Biochemist: How does a binder grip a surface that mixes greasy rings and chains with charges of both signs? That is the problem at this site on a transcriptional repressor from Alphaproteobacteria.

The target sequence is: MTSLTKNQEMVLGALSHAKAPMSAYAILDELRGEGFRAPPQVYRALEKLVAGGLVHRLESLNAFVACSHEDCHDTGLIAFAICEQCGLVSEFSDQAVSTRLTHWITDHQFTNTKTTIEIRGDCGTCSAA

The starting minibinder, 68 residues long, is: SEEERERIREEAQEFFRIVMKLIGSALKNLEDFRAFLKMVREKDPDAPKAFIEFLEEEAEEYYKRKNQ

This is the structural model for those sequences.
Amino acid sequence: MTSLTKNQEMVLGALSHAKAPMSAYAILDELRGEGFRAPPQVYRALEKLVAGGLVHRLESLNAFVACSHEDCHDTGLIAFAICEQCGLVSEFSDQAVSTRLTHWITDHQFTNTKTTIEIRGDCGTCSAA
Amino acid sequence: SEEERERIREEAQEFFRIVMKLIGSALKNLEDFRAFLKMVREKDPDAPKAFIEFLEEEAEEYYKRKNQ
């Protein structure tokens, strides 16, 4: 793991302590009280953290979440289940899902450039309330 | 100075690329980008005027090309 800049550590820290995904605006606001300031520095740090796999962008929410996996994983596809009530994000991968999608893509001679899997609904806790 | 002005232009261009990469899907037209610029000014009131001007120039050129 490459060392992180101070700005990257602060952004990752804010996301790691958050209980829900944060927009770039929310991250900027969270860090402003610590003298952390210019939008370019926050956006640059986010870009690097996303490229490095430490942060994931949630397309459907236009928000960011810290990667929750402790182990490096290379299953090809990462899926996210997003609770619309509490903001809980469950990051997971499943070999059977990945394989089935690959088979469909291959069978239809589709050129795949990007796959995004996001499930939106209510988590078990929120559903039981 | 002209050297400082060129550095500010380069910084604005880099920031524009990063913004479009991260949240460009939410900035569908020039009006959306101008609202984003207003937020940037509010969060960083000390930003050089030239930085904001160059950033808007990048957006104007970008959305102009998309309309061709």

Structural biologist: The target offers Y25, L28, P39, P40 and Y43 for packing, among acidic D29 and E47 and basic R32, R44 and R57. Every structure and binding outcome here is computed by a model, not measured. Each round mutates the parent, the best design so far.

Biochemist: What do E14L, L22A and F36H do to the binder?

Structural biologist: The variant ranks far lower, with no reliable pose. In the parent, helix 1 uses E14 to pair with target R44 and L22 to pack against target Y43, E47 and F64, while F36 in helix 2 meets target Y43. Losing charge and nonpolar surface may both matter.

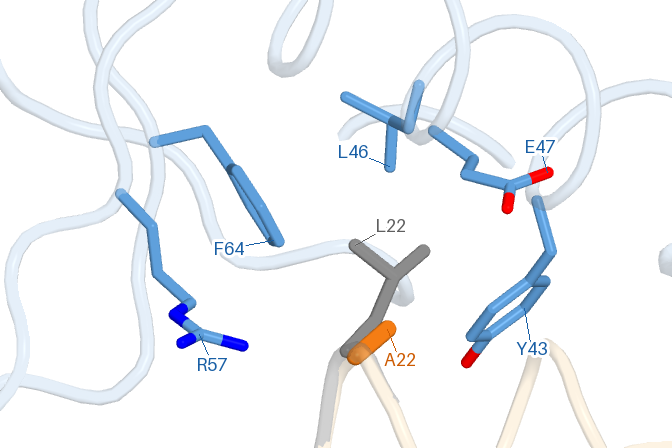
L22A laid onto the parent's pose near target Y43, E47 and F64, with the old side chain gray, the new orange and target residues blue. Throughout, dashed lines are the polar contacts of just the one model drawn; the description keeps to bonds found in a majority of the models.

Biochemist: And V19A, F36L and K43E?

Structural biologist: The predicted effect is strongly negative, and placement becomes uncertain. Binder V19 and F36 both shrink where they meet target Y43. Binder K43, in helix 2, forms a salt bridge with target D29, which glutamate might instead repel. No single cause is isolated.

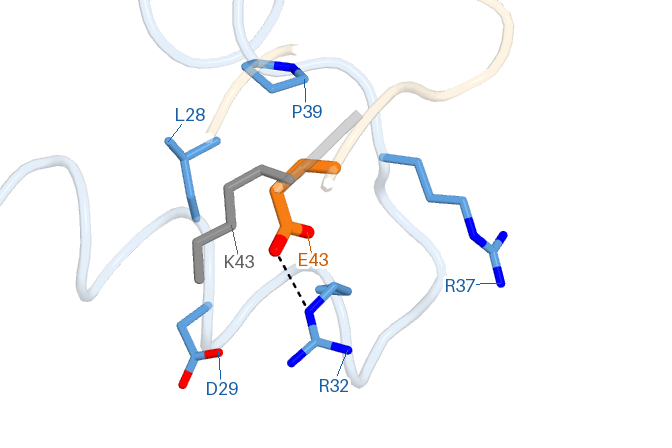
K43E beside target L28, D29, R32 and P39.

Biochemist: What about E14A with F36M?

Structural biologist: This ranks far worse, without a dependable pose, so the starting design remains the parent. Alanine cannot pair with target R44, and methionine replaces a ring against target Y43; either could be responsible.

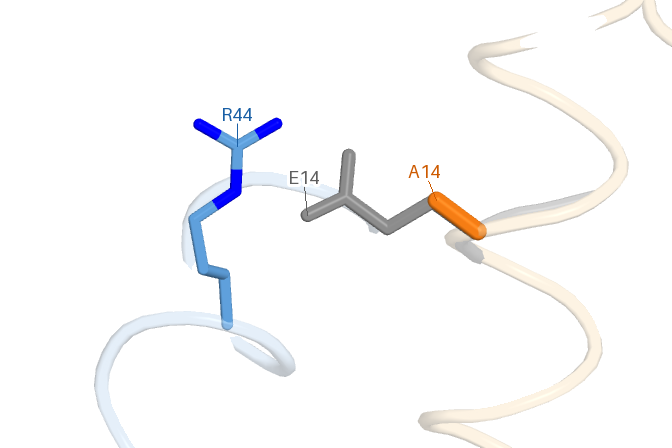
E14A laid onto the parent's pose beside target R44.

Biochemist: How do K43Y and P45K fare?

Structural biologist: They rank higher and form the new parent. The binder's lysine 43 pairs with target D29 but sits near the like-charged R32. Tyrosine packs against both, plus L28 and P39, and hydrogen-bonds to D29, plausibly keeping a polar link without the repulsion. Loop position 45 has no lasting target contact either way, though its share is unresolved.

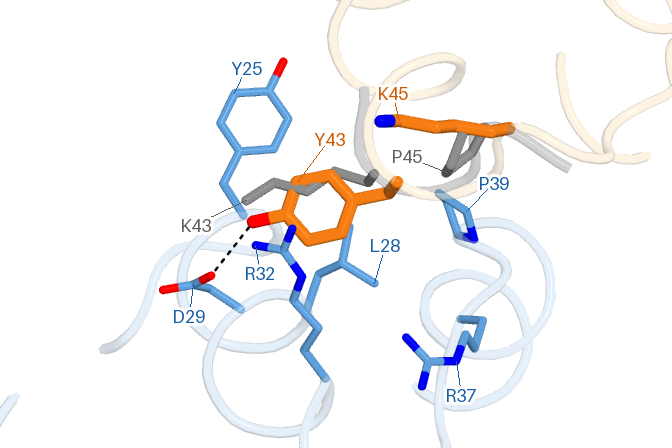
K43Y and P45K, with target L28, D29, R32 and P39.

Biochemist: And M39K, in helix 2?

Structural biologist: It is expected to enhance affinity and is carried forward. Methionine lies against target Y25 and L28; lysine keeps only Y25. Elsewhere, binder L22 gains target V50, while binder E14 loses its salt bridge. These contacts do not clearly explain the gain.

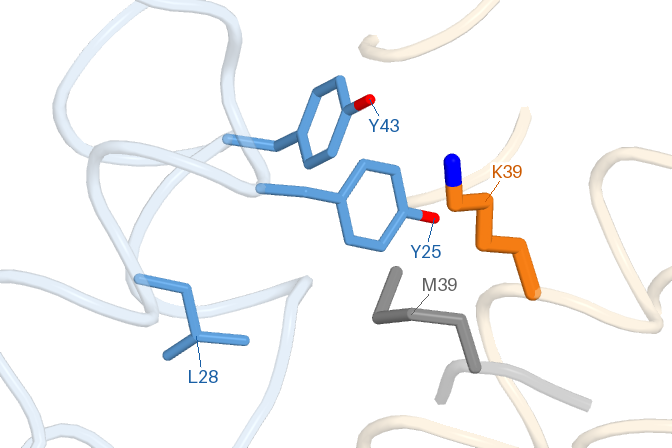
M39K beside target Y25 and L28.

Biochemist: What happens with the binder mutations Y43N and F51V?

Structural biologist: The design ranks far lower and cannot be placed with confidence. Asparagine probably cannot cover target Y25, L28, D29 and P39 as tyrosine does, and valine in helix 3 may fall short of target P40, which F51 touches in the starting design.

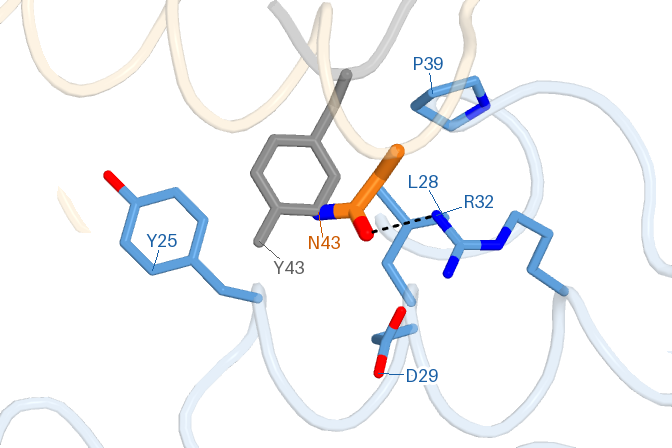
Binder Y43N near target Y25, L28, D29 and P39.

Biochemist: And F15V with Y43W?

Structural biologist: The predicted effect is heavily negative, with no trustworthy pose. Binder F15, in helix 1, spans target P39, P40 and Y43, a lot for valine to cover. Tryptophan is bulkier than the binder's tyrosine and lacks its hydroxyl. Either change could be the cause.

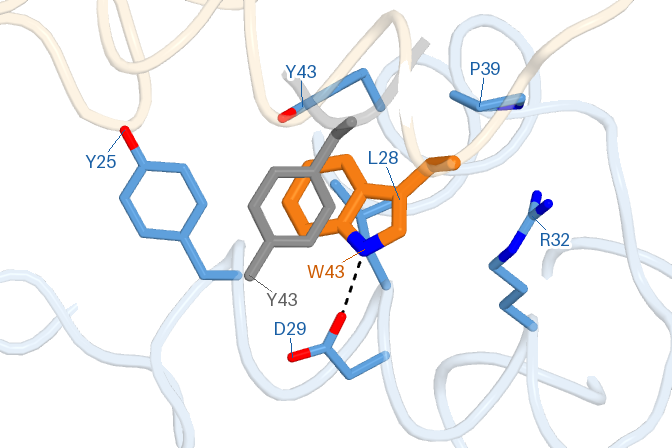
Binder Y43W near target Y25, L28, D29 and P39.

Biochemist: What does A26S do in helix 1?

Structural biologist: It ranks better and becomes the parent. Alanine rests against target N62, whereas serine hydrogen-bonds to target R57. Some packing is lost elsewhere, but a small polar group seems to suit the arginine's surroundings.

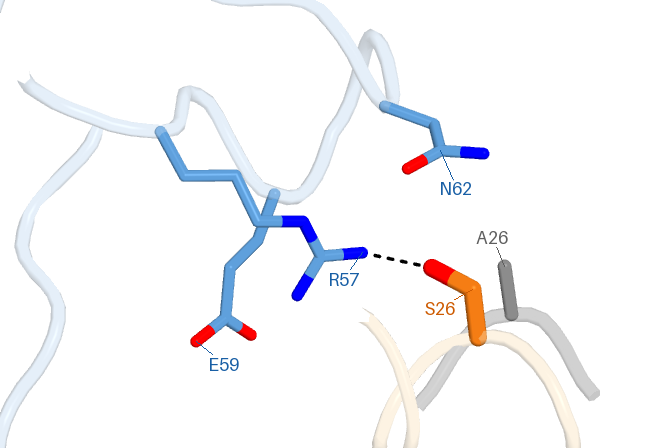
A26S beside target R57 and N62.

Biochemist: What about S26A, K39M and Y43K together?

Structural biologist: These reversions rank far worse. Binder position 26 trades its hydrogen bond to target R57 for packing on N62, M39 regains target L28, and K43 again pairs with target D29 while sitting near R32. Only P45K remains of the earlier mutations, so it seems insufficient alone.

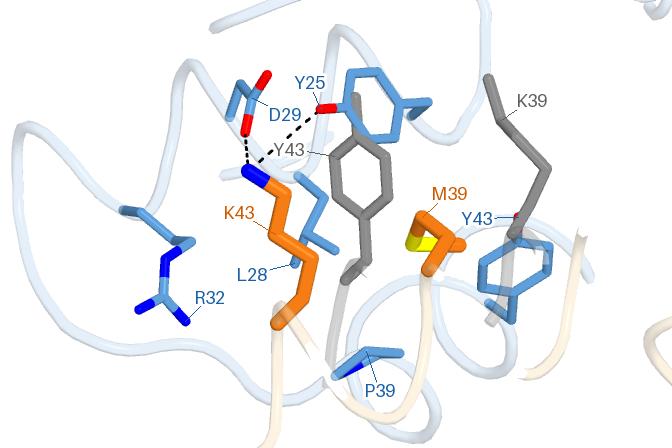
Y43K and K39M, with target Y25, L28, D29 and R32.

Biochemist: And I18F?

Structural biologist: It is expected to reduce affinity sharply, and no convincing pose emerges. The helix 1 isoleucine nestles against target Y43, R44 and E47. I infer that a large, rigid ring does not fit there.

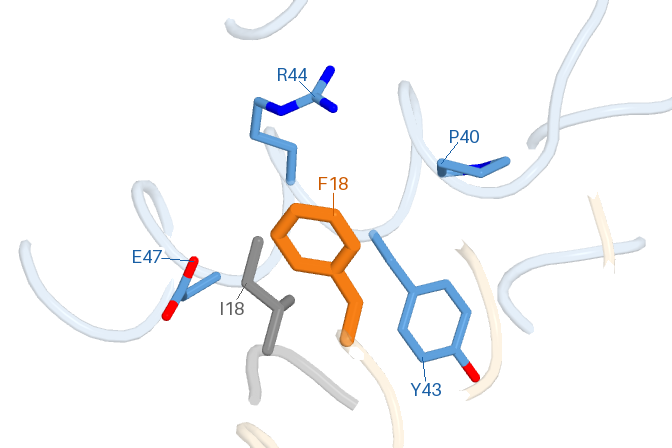
I18F near target Y43, R44 and E47.

Biochemist: How do K21Q, I23E and F36L fare?

Structural biologist: The predicted effect is positive, and all three enter the parent. In helix 1, Q21 gives up lysine's salt bridge to target E47. E23 keeps isoleucine's packing against target Y43 and R57, reaches N62 and hydrogen-bonds to that tyrosine. L36 only grazes target Y25 and Y43, and binder E14 pairs with target R44 again. The new hydrogen bond may help, but the credit cannot be divided. Evidently position 36 need not be aromatic.

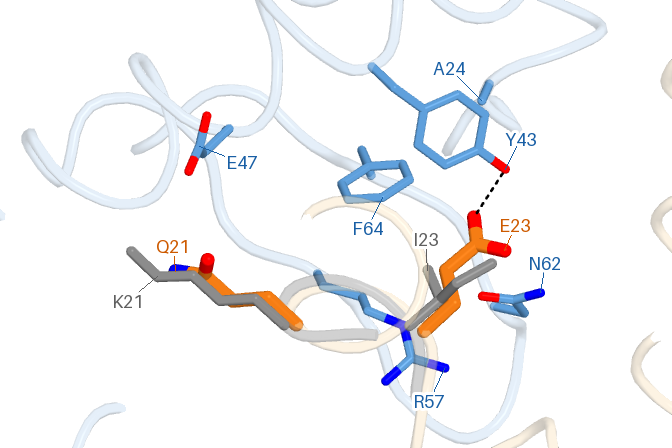
I23E and K21Q, with target Y43, E47, R57 and N62.

Biochemist: And S25L, in helix 1?

Structural biologist: Its rank is essentially unchanged, so the parent stays. Serine's hydrogen bond to target R57 gives way to leucine packing against target E59 and K114, while binder E23 gains a salt bridge with R57. The exchanges may roughly cancel.

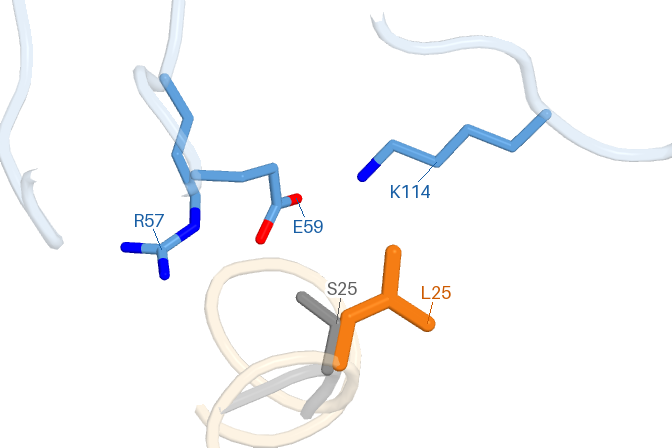
S25L near target R57, E59 and K114.

Biochemist: What of E14S, F15L and V40M?

Structural biologist: The combination ranks lower. Binder S14 loses the salt bridge and scarcely reaches target R44; L15 keeps target P40 and Y43 but misses P39. In helix 2, M40 packs on that proline, which valine only brushes, apparently without making up for the losses.

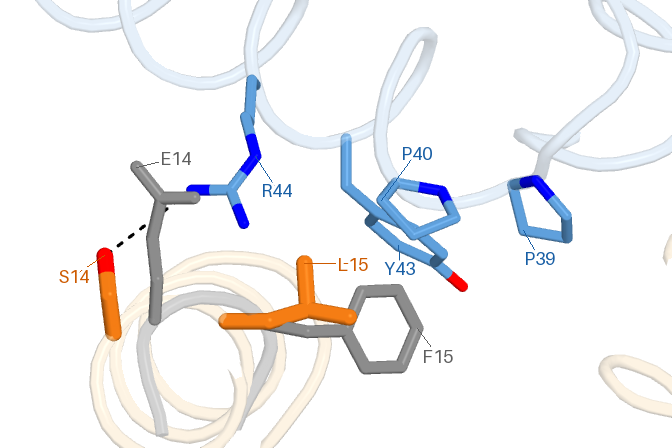
F15L and E14S, with target P39, P40, Y43 and R44.

Biochemist: And L36F, K39E and V40L?

Structural biologist: Together they are expected to reduce affinity. Binder F36 packs more fully against target Y25 and Y43, L40 settles on target P39, and E39 still meets target Y25. Added packing does not explain the drop. The charge reversal might, given acidic D29 on that target helix, but it is not tested alone.

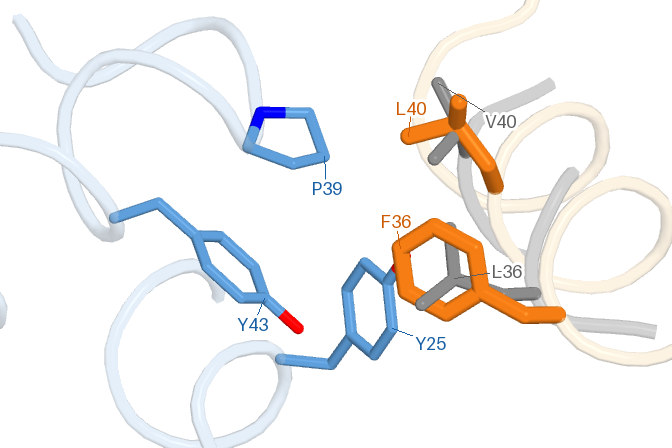
L36F and V40L, with target Y25, P39 and Y43.

Biochemist: What do R17N and S26P do?

Structural biologist: They rank far worse. Binder R17, in helix 1, forms a salt bridge with target E47 that asparagine loses. Proline removes serine 26's hydrogen bond to target R57 and may distort the helix; binder S25 loses its bond to R57 too.

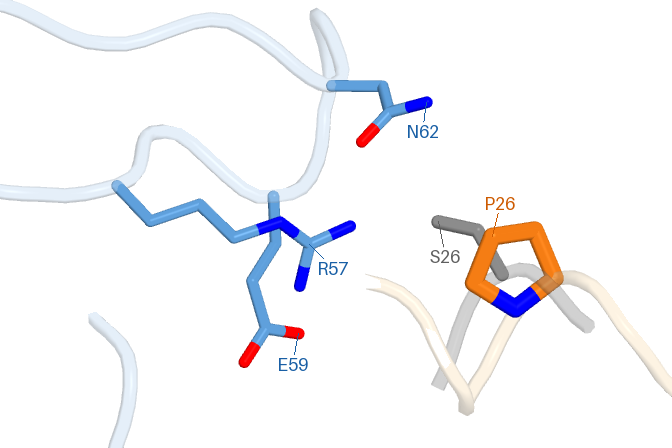
S26P beside target R57, E59 and N62.

Biochemist: And F15Y?

Structural biologist: The predicted effect is negative. Tyrosine meets target P39, P40 and Y43 just as phenylalanine does, though binder Y43 loses packing against target D29. The contacts say little about why; the hydroxyl may be poorly accommodated in this nonpolar patch.

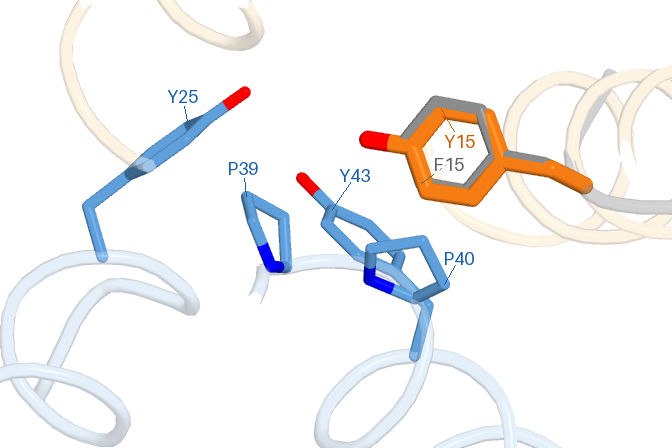
F15Y beside target P39, P40 and Y43.

Biochemist: Which design comes out best overall?

Structural biologist: The one carrying K21Q, I23E, A26S, F36L, M39K, K43Y and P45K. It ranks far higher than the start, with a confidently predicted interface.

Its sequence is: SEEERERIREEAQEFFRIVMQLEGSSLKNLEDFRALLKKVREYDKDAPKAFIEFLEEEAEEYYKRKNQ

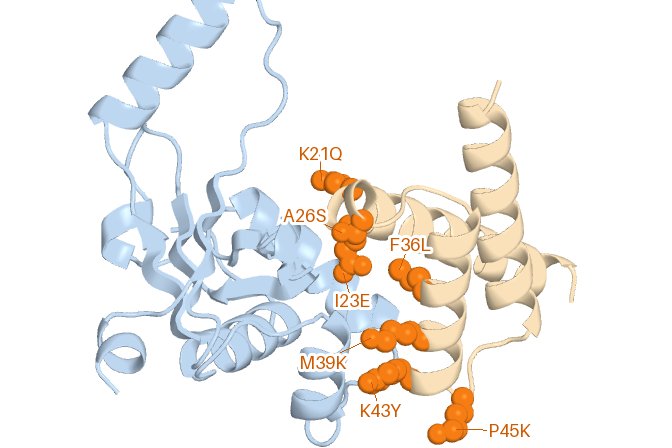
The final complex, with the target pale blue, the binder pale orange and side chains that differ from the start as orange spheres.

Biochemist: So what does this target want from a binder?

Structural biologist: The predictions favor a nonpolar core on helix 1: F15 against target P39, P40 and Y43, I18 and V19 against that same tyrosine, and L22 against target L46, E47 and V50. Polar groups surround it, with binder E14 and R17 pairing with target R44 and E47, E23 hydrogen-bonding to target Y43, and S26 to target R57. Binder position 25 accepts serine or leucine. On helix 2, they favor lysine at 39 against target Y25 and tyrosine at 43 across target Y25, L28 and D29.

Single mutations argue against phenylalanine at binder position 18 and tyrosine at 15. More tentatively, since these changes come in groups, the predictions disfavor shrinking the core, removing the salt bridges at 14 and 17, acids at 39 or 43, and proline at 26.